# Reading a nanobody interface on the helices of bS20

An arginine stands out on the helical surface of bS20, long and positively charged among small and greasy neighbours, and a binder settling here has to answer that charge while also covering the hydrophobic ground around it. The target is the bacterial small ribosomal subunit protein bS20, which binds 16S ribosomal RNA. The binder is a nanobody, a single antibody domain that reaches its target mainly through its CDR loops.

Every structure and every binding outcome below is computed; none has been measured.

Target sequence: MARHKSTEKRDRQSQKKRLSNRSVKSKIRTLTKHVIEALEKGDTETARKALAGAVPAIDKAGGKGIFHKKTASRKVSRLVRKVTAVKT

Starting nanobody: QVQLQESGGGLVQAGGSLRLSCAASGRTSSFAAMGWFRQAPGKEREFVAAIVLSSGSTKYVDSVKGRFTISRDNSKNTVYLEMNSLKPEDTAVYYCGAIVLYDGDTVNPGFYAYWGQGTQVTVSS

Residues are numbered sequentially along each chain as shown, not by an antibody scheme. The arginine is target R48. In the starting design, binder D103 forms a salt bridge with it, and binder F111 lies over it and its neighbours E45 and K49. Binder L101 gives R48 a backbone hydrogen bond and rests against target L51 and V83. Further along, binder V100 meets V55, A113 meets A52, and Y114 covers V55 and P56 while hydrogen-bonding to D59. Binder R27, in CDR1, forms a salt bridge with D59 and sits against S73. This is the first best design so far, and each mutant is compared with whichever design holds that place.

## CDR1 and the end of CDR3, around D59

The first mutant carries two CDR3 replacements, Y112I and Y114G. The model suggests that the pair leaves affinity for the target far lower than before, so the starting design stays. Y114 had covered V55 and P56 and hydrogen-bonded to D59, while Y112 only grazed A52. The prediction settles on no placement for the mutant, so its new contacts are unknown. A likely reason is that glycine has no side chain to replace the tyrosine's, though Y112I may share the blame.

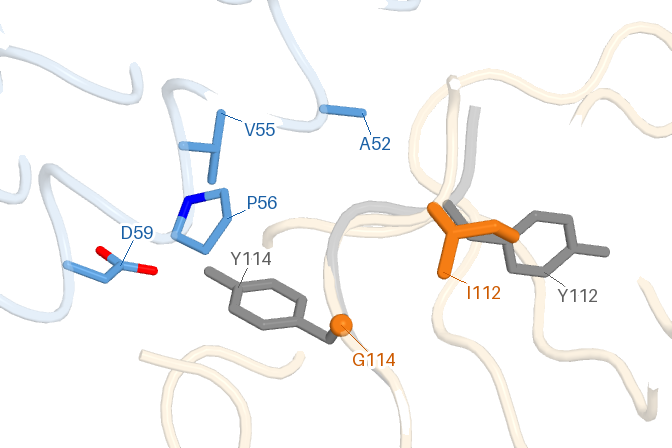
Y114G and Y112I, laid onto the earlier design's pose, with target A52, V55, P56 and D59; the old side chains are gray, the new ones orange and the target's residues blue. Here and below, any dashes link polar atoms that lie close in one sampled model; a bond that most other predictions lack is treated as absent in the text.

The next mutant pairs R27D in CDR1 with G110N in CDR3. One would expect it, compared with the best design so far, to bind the target more weakly, and it is set aside. R27 loses its salt bridge with D59 and its contact with S73, and D27 finds no lasting partner. N110 does gain a contact with K49, where G110 had only brushed R48, K49 and A52. Putting a negative charge where a positive one faced D59 probably hurts, but the two replacements are not separated.

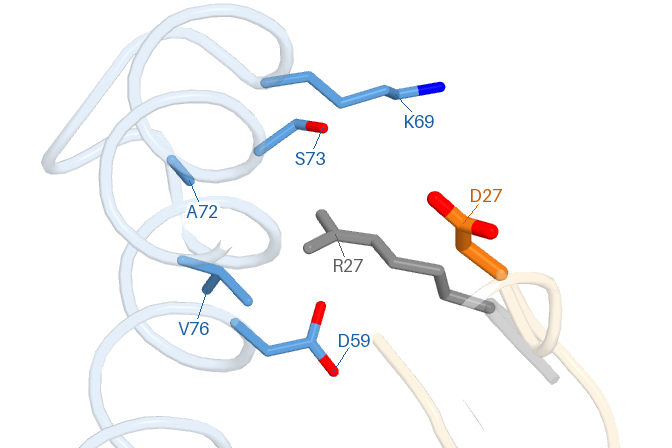
R27D, with target D59, K69, A72, S73 and V76.

R27Q comes with Y102D, a CDR3 replacement. Under this variant, interaction with the target is predicted to be strongly disfavoured, and the best design so far is unchanged. Glutamine cannot keep the charge that R27 offered D59. Y102 had made only slight contact with R48, so little visible contact was at stake there. With no reliable placement for the mutant, the contacts do not show which replacement does the damage.

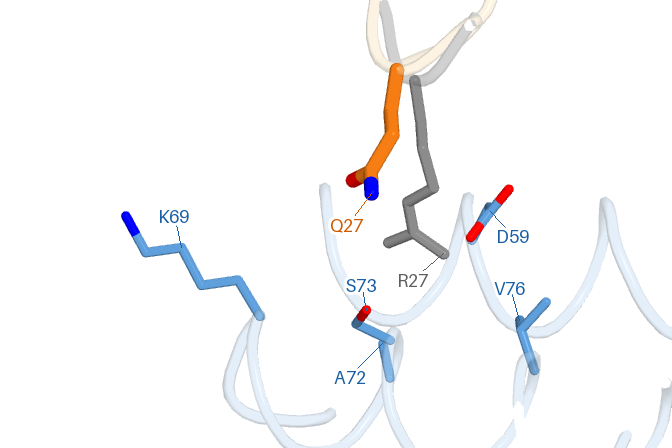
R27Q, laid onto the earlier design's pose, with target D59, K69, A72, S73 and V76.

R27H is made alone. The model suggests that it leaves affinity for the target about where it was, so the starting design is kept. The salt bridge and the S73 contact go, but H27 hydrogen-bonds to D59 and rests against it, and the backbone of binder V2 gains a hydrogen bond to D59 as well. Histidine is polar enough to stay engaged with the acid, which may be why the exchange comes out even.

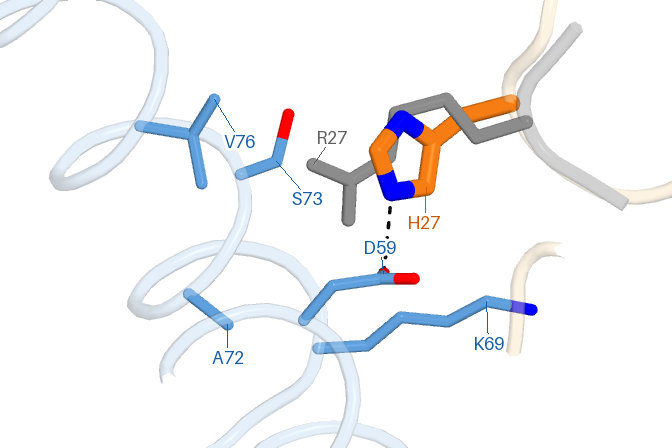
R27H, with target D59, K69, A72, S73 and V76.

## The aromatic residues of CDR3

Two CDR3 aromatics change together in F111W, Y114R. One would expect this variant, compared with the best design so far, to bind the target much more weakly, and it is not kept. F111 had covered E45, R48 and K49; Y114 had held V55, P56 and D59. No trustworthy placement emerges for either new side chain. Arginine lacks the aromatic ring that lay on V55 and P56, a plausible cost, but the larger tryptophan could equally be at fault.

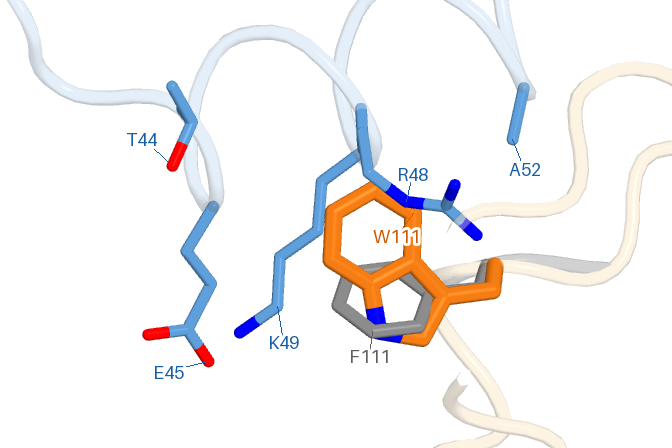
F111W, laid onto the earlier design's pose, with target T44, E45, R48, K49 and A52.

A broader mutant combines R27L, D103E, F111N and Y114F. Under it, interaction with the target is predicted to be strongly disfavoured, and the starting design remains the best. The original residues supplied the salt bridges to D59 and R48, the cover over E45, R48 and K49, and the hydrogen bond to D59. The mutant's own contacts cannot be read, as its placement is uncertain. Leucine and phenylalanine both give up polar groups that faced D59, which may contribute; the four effects cannot be told apart.

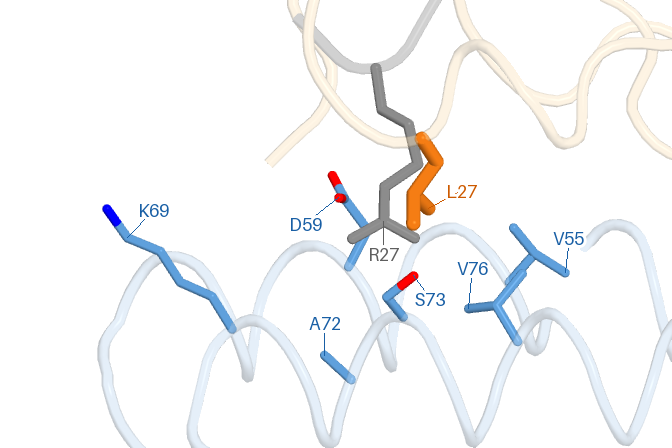
R27L, laid beside target V55, D59, K69, A72, S73 and V76.

I99L and F111Y, both in CDR3, make the next mutant. The model suggests that together they leave affinity for the target higher than before, and this mutant becomes the best design so far. Y111 keeps the same partners as F111: E45, R48 and K49. I99 had only skimmed R48, and L99 makes no lasting contact. Tyrosine keeps the aromatic ring and adds a polar hydroxyl among charged neighbours, which may help, but the contacts themselves do not explain the gain or assign it to either replacement.

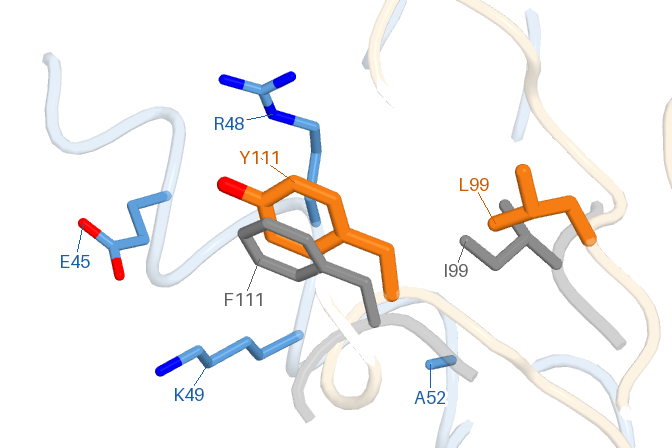
F111Y and I99L, with target E45, R48, K49 and A52.

## CDR1 beside S73 and V76

R27Q returns, now alone and in the design with L99 and Y111. One would expect it, compared with the best design so far, to bind the target about as tightly, so that design stays. Q27 keeps only a faint contact with D59, having lost the salt bridge and S73, and binder A113 no longer rests against P56. The charge at position 27 therefore seems dispensable here. That shifts suspicion for the earlier R27Q, Y102D failure towards Y102D, although the surrounding design differs.

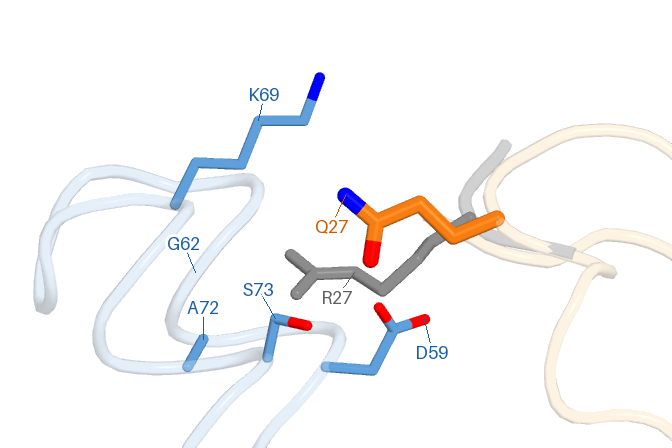
R27Q, with target D59, G62, K69, A72 and S73.

S30Y in CDR1 is joined by L101M in CDR3. Under this variant, interaction with the target is predicted to be essentially unaffected, and neither replacement is retained. S30 had no lasting partner; Y30 now lies against V76. M101 stays with R48, L51, V83 and T84 but gives up V80. A new aromatic contact at one end and a lost hydrophobic one at the other may roughly balance, though the pair hides their separate effects.

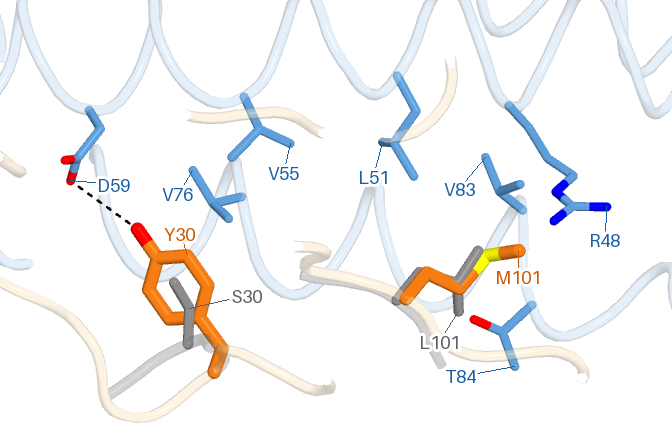
L101M and S30Y, with target R48, L51, V55, D59, V76, V83 and T84.

## The middle of CDR3, from R48 to the valines

Four CDR3 replacements come together in L101S, D103G, Y112S and A113P. The model suggests that they leave affinity for the target far lower than before, and the design with L99 and Y111 stands. L101 had been in contact with R48, L51, V80, V83 and T84, D103 had paired with R48, and A113 had met A52 and P56. Y112 had little contact to lose. The mutant has no dependable placement. Small serine and glycine cannot supply the lost hydrophobic bulk and negative charge, a probable part of the cause.

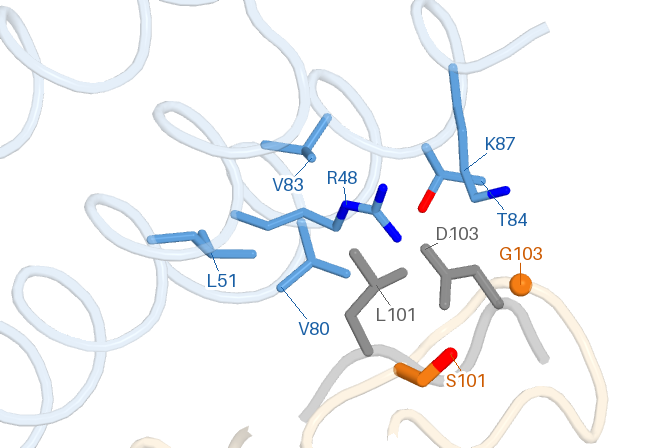
L101S and D103G, laid onto the earlier design's pose, with target R48, L51, V80, V83, T84 and K87.

R27K in CDR1 is combined with L101V, D103Q and Y111L in CDR3. One would expect this mutant, compared with the best design so far, to bind the target more weakly, and it is dropped. K27 hydrogen-bonds to S73 but loses D59. V101 keeps L51, V80 and T84 without R48 or V83, and L111 keeps R48 and K49 without E45. Q103 hydrogen-bonds to R48 and to the backbone of T84, but being neutral it cannot form the salt bridge. That lost charge pairing may matter, alongside the other changes.

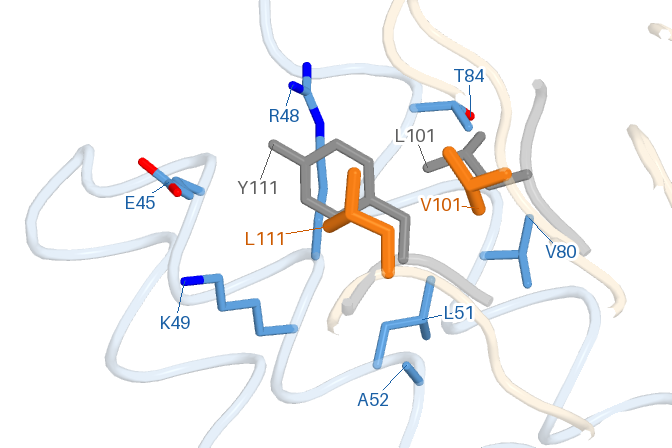
L101V and Y111L, with target E45, R48, K49, L51, A52, V80 and T84.

R27Y is paired with Y112K. Under this variant, interaction with the target is predicted to be strongly disfavoured, and the best design so far does not change. Tyrosine gives up the positive charge facing D59, yet the isolated R27Q result makes that alone an unconvincing explanation. Y112 had scarcely met A52, and the mutant's placement is unresolved. The contacts leave this large loss unexplained.

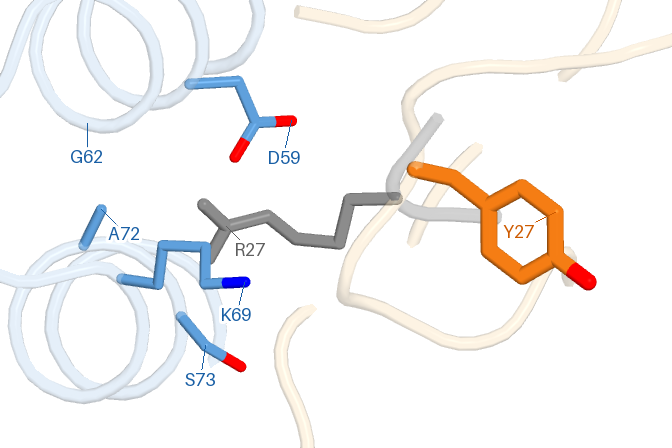
R27Y, laid onto the earlier design's pose, with target D59, G62, K69, A72 and S73.

V100M, D103Y, G110S and Y114N all fall in CDR3. The model suggests that this mutant leaves affinity for the target far lower than before, so it is discarded. The old residues had given contact with V55 from V100, the R48 salt bridge from D103, and the hold on V55, P56 and D59 from Y114; G110 had touched its neighbours only lightly. Where the new side chains go is not predicted with any assurance. Losing the negative charge opposite R48 is one likely cost among four changes.

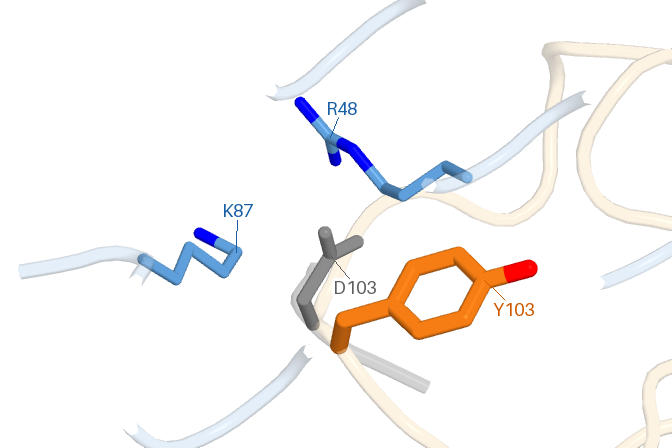
D103Y, laid onto the earlier design's pose, with target R48 and K87.

Another CDR3 set brings V100I, L101Q, G110Y and A113V. One would expect it, compared with the best design so far, to bind the target much more weakly, and it goes no further. L101 had sat among L51, V80 and V83 as well as R48 and T84, V100 had met V55, and A113 had met A52 and P56. The prediction gives no firm placement. Polar glutamine is a poor match for that hydrophobic group, a reasonable partial explanation, but the added bulk elsewhere is also untested on its own.

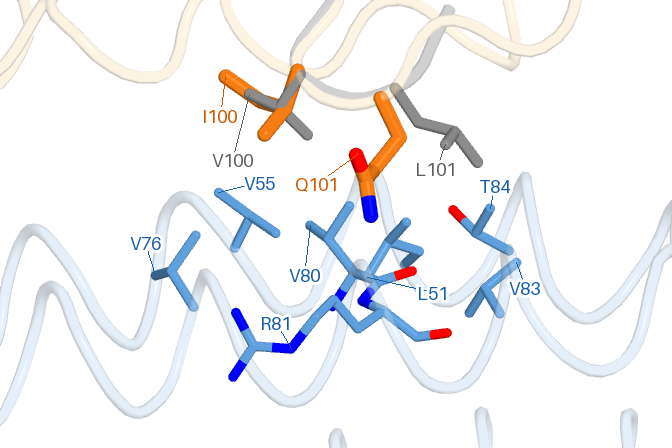
L101Q and V100I, laid onto the earlier design's pose, with target L51, V55, V76, V80, R81, V83 and T84.

## Loop support and the two loops together

Y112M is a single CDR3 replacement. Under it, interaction with the target is predicted to be disfavoured, and Y112 is kept. Both the old tyrosine and the new methionine make only marginal contact with A52, so the contacts do not explain the loss. Y112 may matter through the shape of its own loop, but that is only a guess.

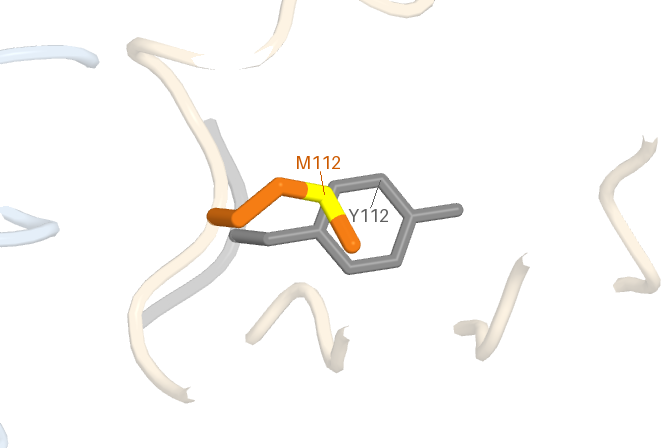
Y112M, with no target residue close enough to be drawn.

The next mutant joins R27Q, S30Y and F31L in CDR1 with P109Q in CDR3. The model suggests that the four leave affinity for the target higher than before, and they enter the best design so far. Q27 lightly touches D59, K69 and S73 in place of the salt bridge. Y30 now lies against D59, S73 and V76, where S30 had no lasting contact. Binder Q1 also comes up to D59 and gives it a backbone hydrogen bond. L31 and Q109, like the residues they replace, have no lasting contact. The larger aromatic side chain at position 30 is a plausible contributor, not a proven one.

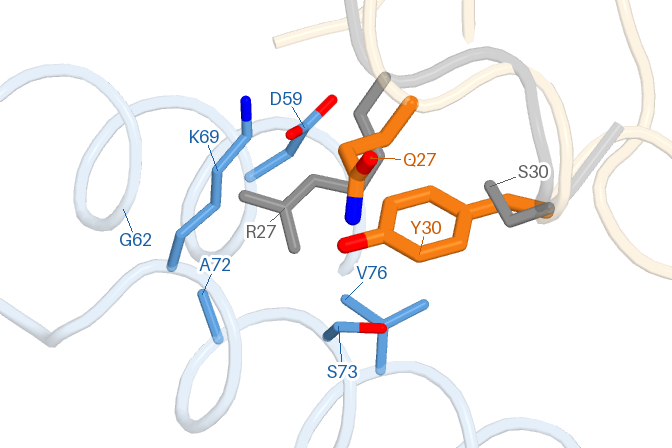
R27Q and S30Y, with target D59, G62, K69, A72, S73 and V76.

Y30G in CDR1 is combined with L101F, T106G and G110D in CDR3. One would expect this mutant, compared with the best design so far, to bind the target much more weakly, and it is rejected. G30 drops D59, S73 and V76. F101 keeps R48, V83 and T84 but loses L51, V80 and the backbone hydrogen bond to R48; V2 loses its backbone hydrogen bond to D59. Position 106 has no lasting contact either way. D110 gains a salt bridge with K49, and V100 gains V80, but these evidently do not compensate. Glycine's missing side chain probably accounts for some of the loss.

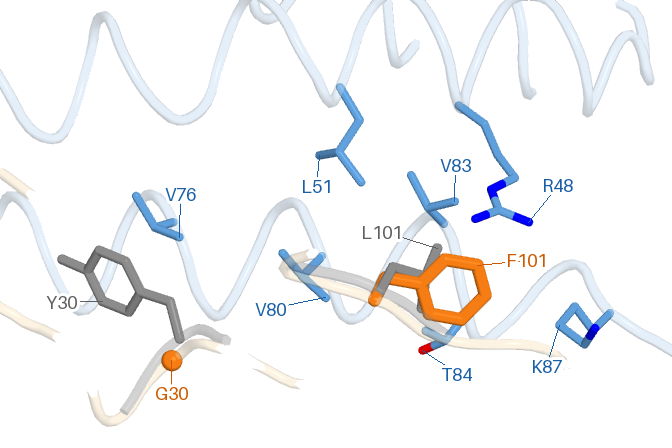
L101F and Y30G, with target R48, L51, V76, V80, V83, T84 and K87.

D103S, G110V, Y111R and Y112T replace four CDR3 residues. Under this variant, interaction with the target is predicted to be strongly disfavoured, and the best design so far holds. D103 had formed the salt bridge with R48, and Y111 had covered R48 and K49; G110 and Y112 had made only slight contacts. The mutant's placement cannot be relied on. Arginine at 111 would bring positive charge towards R48 and K49, a likely source of repulsion, with the other three changes also in play.

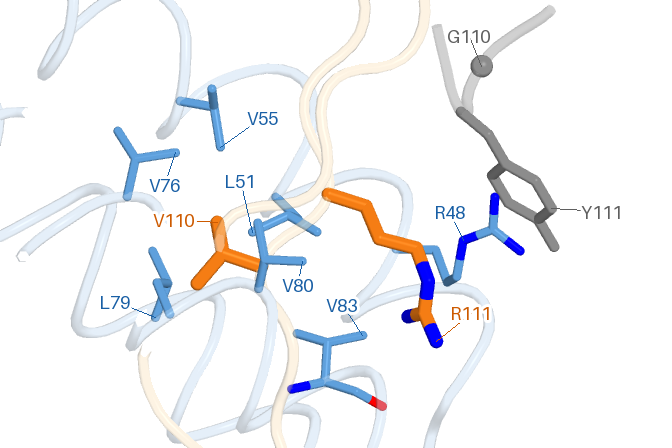
Y111R and G110V, laid onto the earlier design's pose, with target R48, L51, V55, V76, L79, V80 and V83.

L101M is now made alone, in the design that already has Y30. The model suggests that it leaves affinity for the target higher than before, and it becomes the best design so far. M101 keeps the backbone hydrogen bond to R48 and its contacts with R48, L51, V83 and T84. It loses V80, and binder Y114 loses V55. Methionine remains hydrophobic, which fits this patch, but the contacts do not explain why it should improve on leucine.

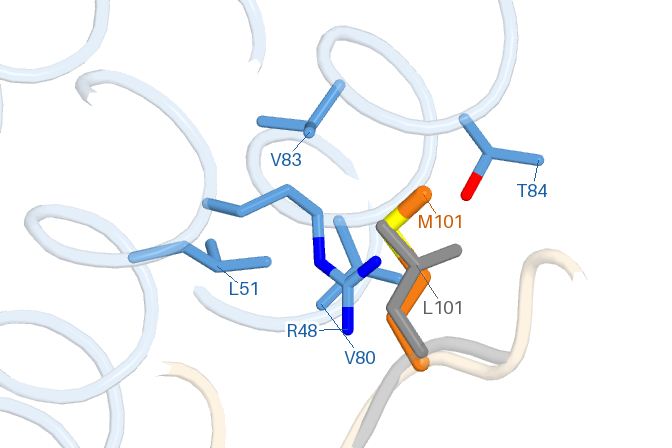
L101M, with target R48, L51, V80, V83 and T84.

## The complete interface

This last mutant is the overall best, and its predicted binding is far better than the starting design's. It differs from the start by R27Q, S30Y, F31L, I99L, L101M, P109Q and F111Y.

Final nanobody: QVQLQESGGGLVQAGGSLRLSCAASGQTSYLAAMGWFRQAPGKEREFVAAIVLSSGSTKYVDSVKGRFTISRDNSKNTVYLEMNSLKPEDTAVYYCGALVMYDGDTVNQGYYAYWGQGTQVTVSS

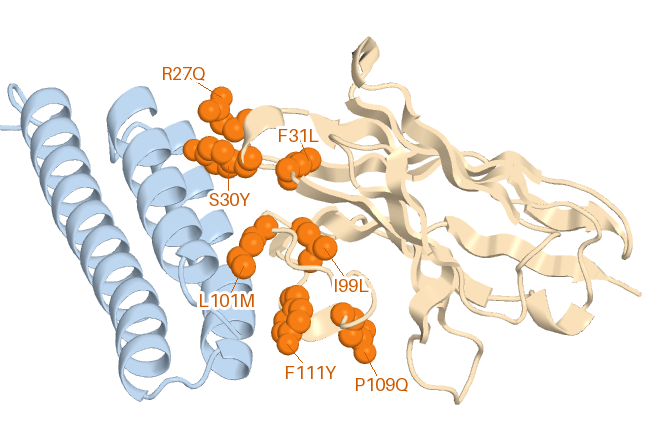
The whole final complex, with the target pale blue, the binder pale orange and the side chains that differ from the start shown as orange spheres.

## What this target wants from a binder

The predictions favor a negative charge facing R48, supplied by D103. Each mutant that replaced it was expected to bind more weakly, including one whose glutamine still hydrogen-bonded to R48, though other residues always changed too. Beside it, position 111 favors an aromatic side chain over E45, R48 and K49. Tyrosine is the preferred choice, while asparagine, leucine and arginine appeared only in weaker mutants. Tryptophan did as well, but alongside Y114R, so it is not ruled out.

Position 101 favors a flexible hydrophobic side chain among L51, V83 and T84. Methionine has the clearest support, from the single replacement. Valine, serine, glutamine and phenylalanine all came in losing combinations. V100 and A113 cover V55, A52 and P56 and are best left alone, since every mutant that altered them fared much worse in company.

Around D59, the predictions favor keeping Y114, which pairs an aromatic ring against P56 with a hydrogen bond to the acid. Position 27 is more forgiving: histidine and glutamine alone each left predicted binding about unchanged, so a salt bridge there is not essential. An acid facing D59 is best avoided. Y30 offers useful contact with D59, S73 and V76, but its benefit was never isolated.

Two quieter positions also deserve care. Y112 hardly meets the target, yet even methionine alone was predicted to weaken binding. G110 was replaced only in losing mixtures, so keeping the glycine is the cautious choice. A new contact, even a salt bridge with K49, is not enough by itself to promise a better design.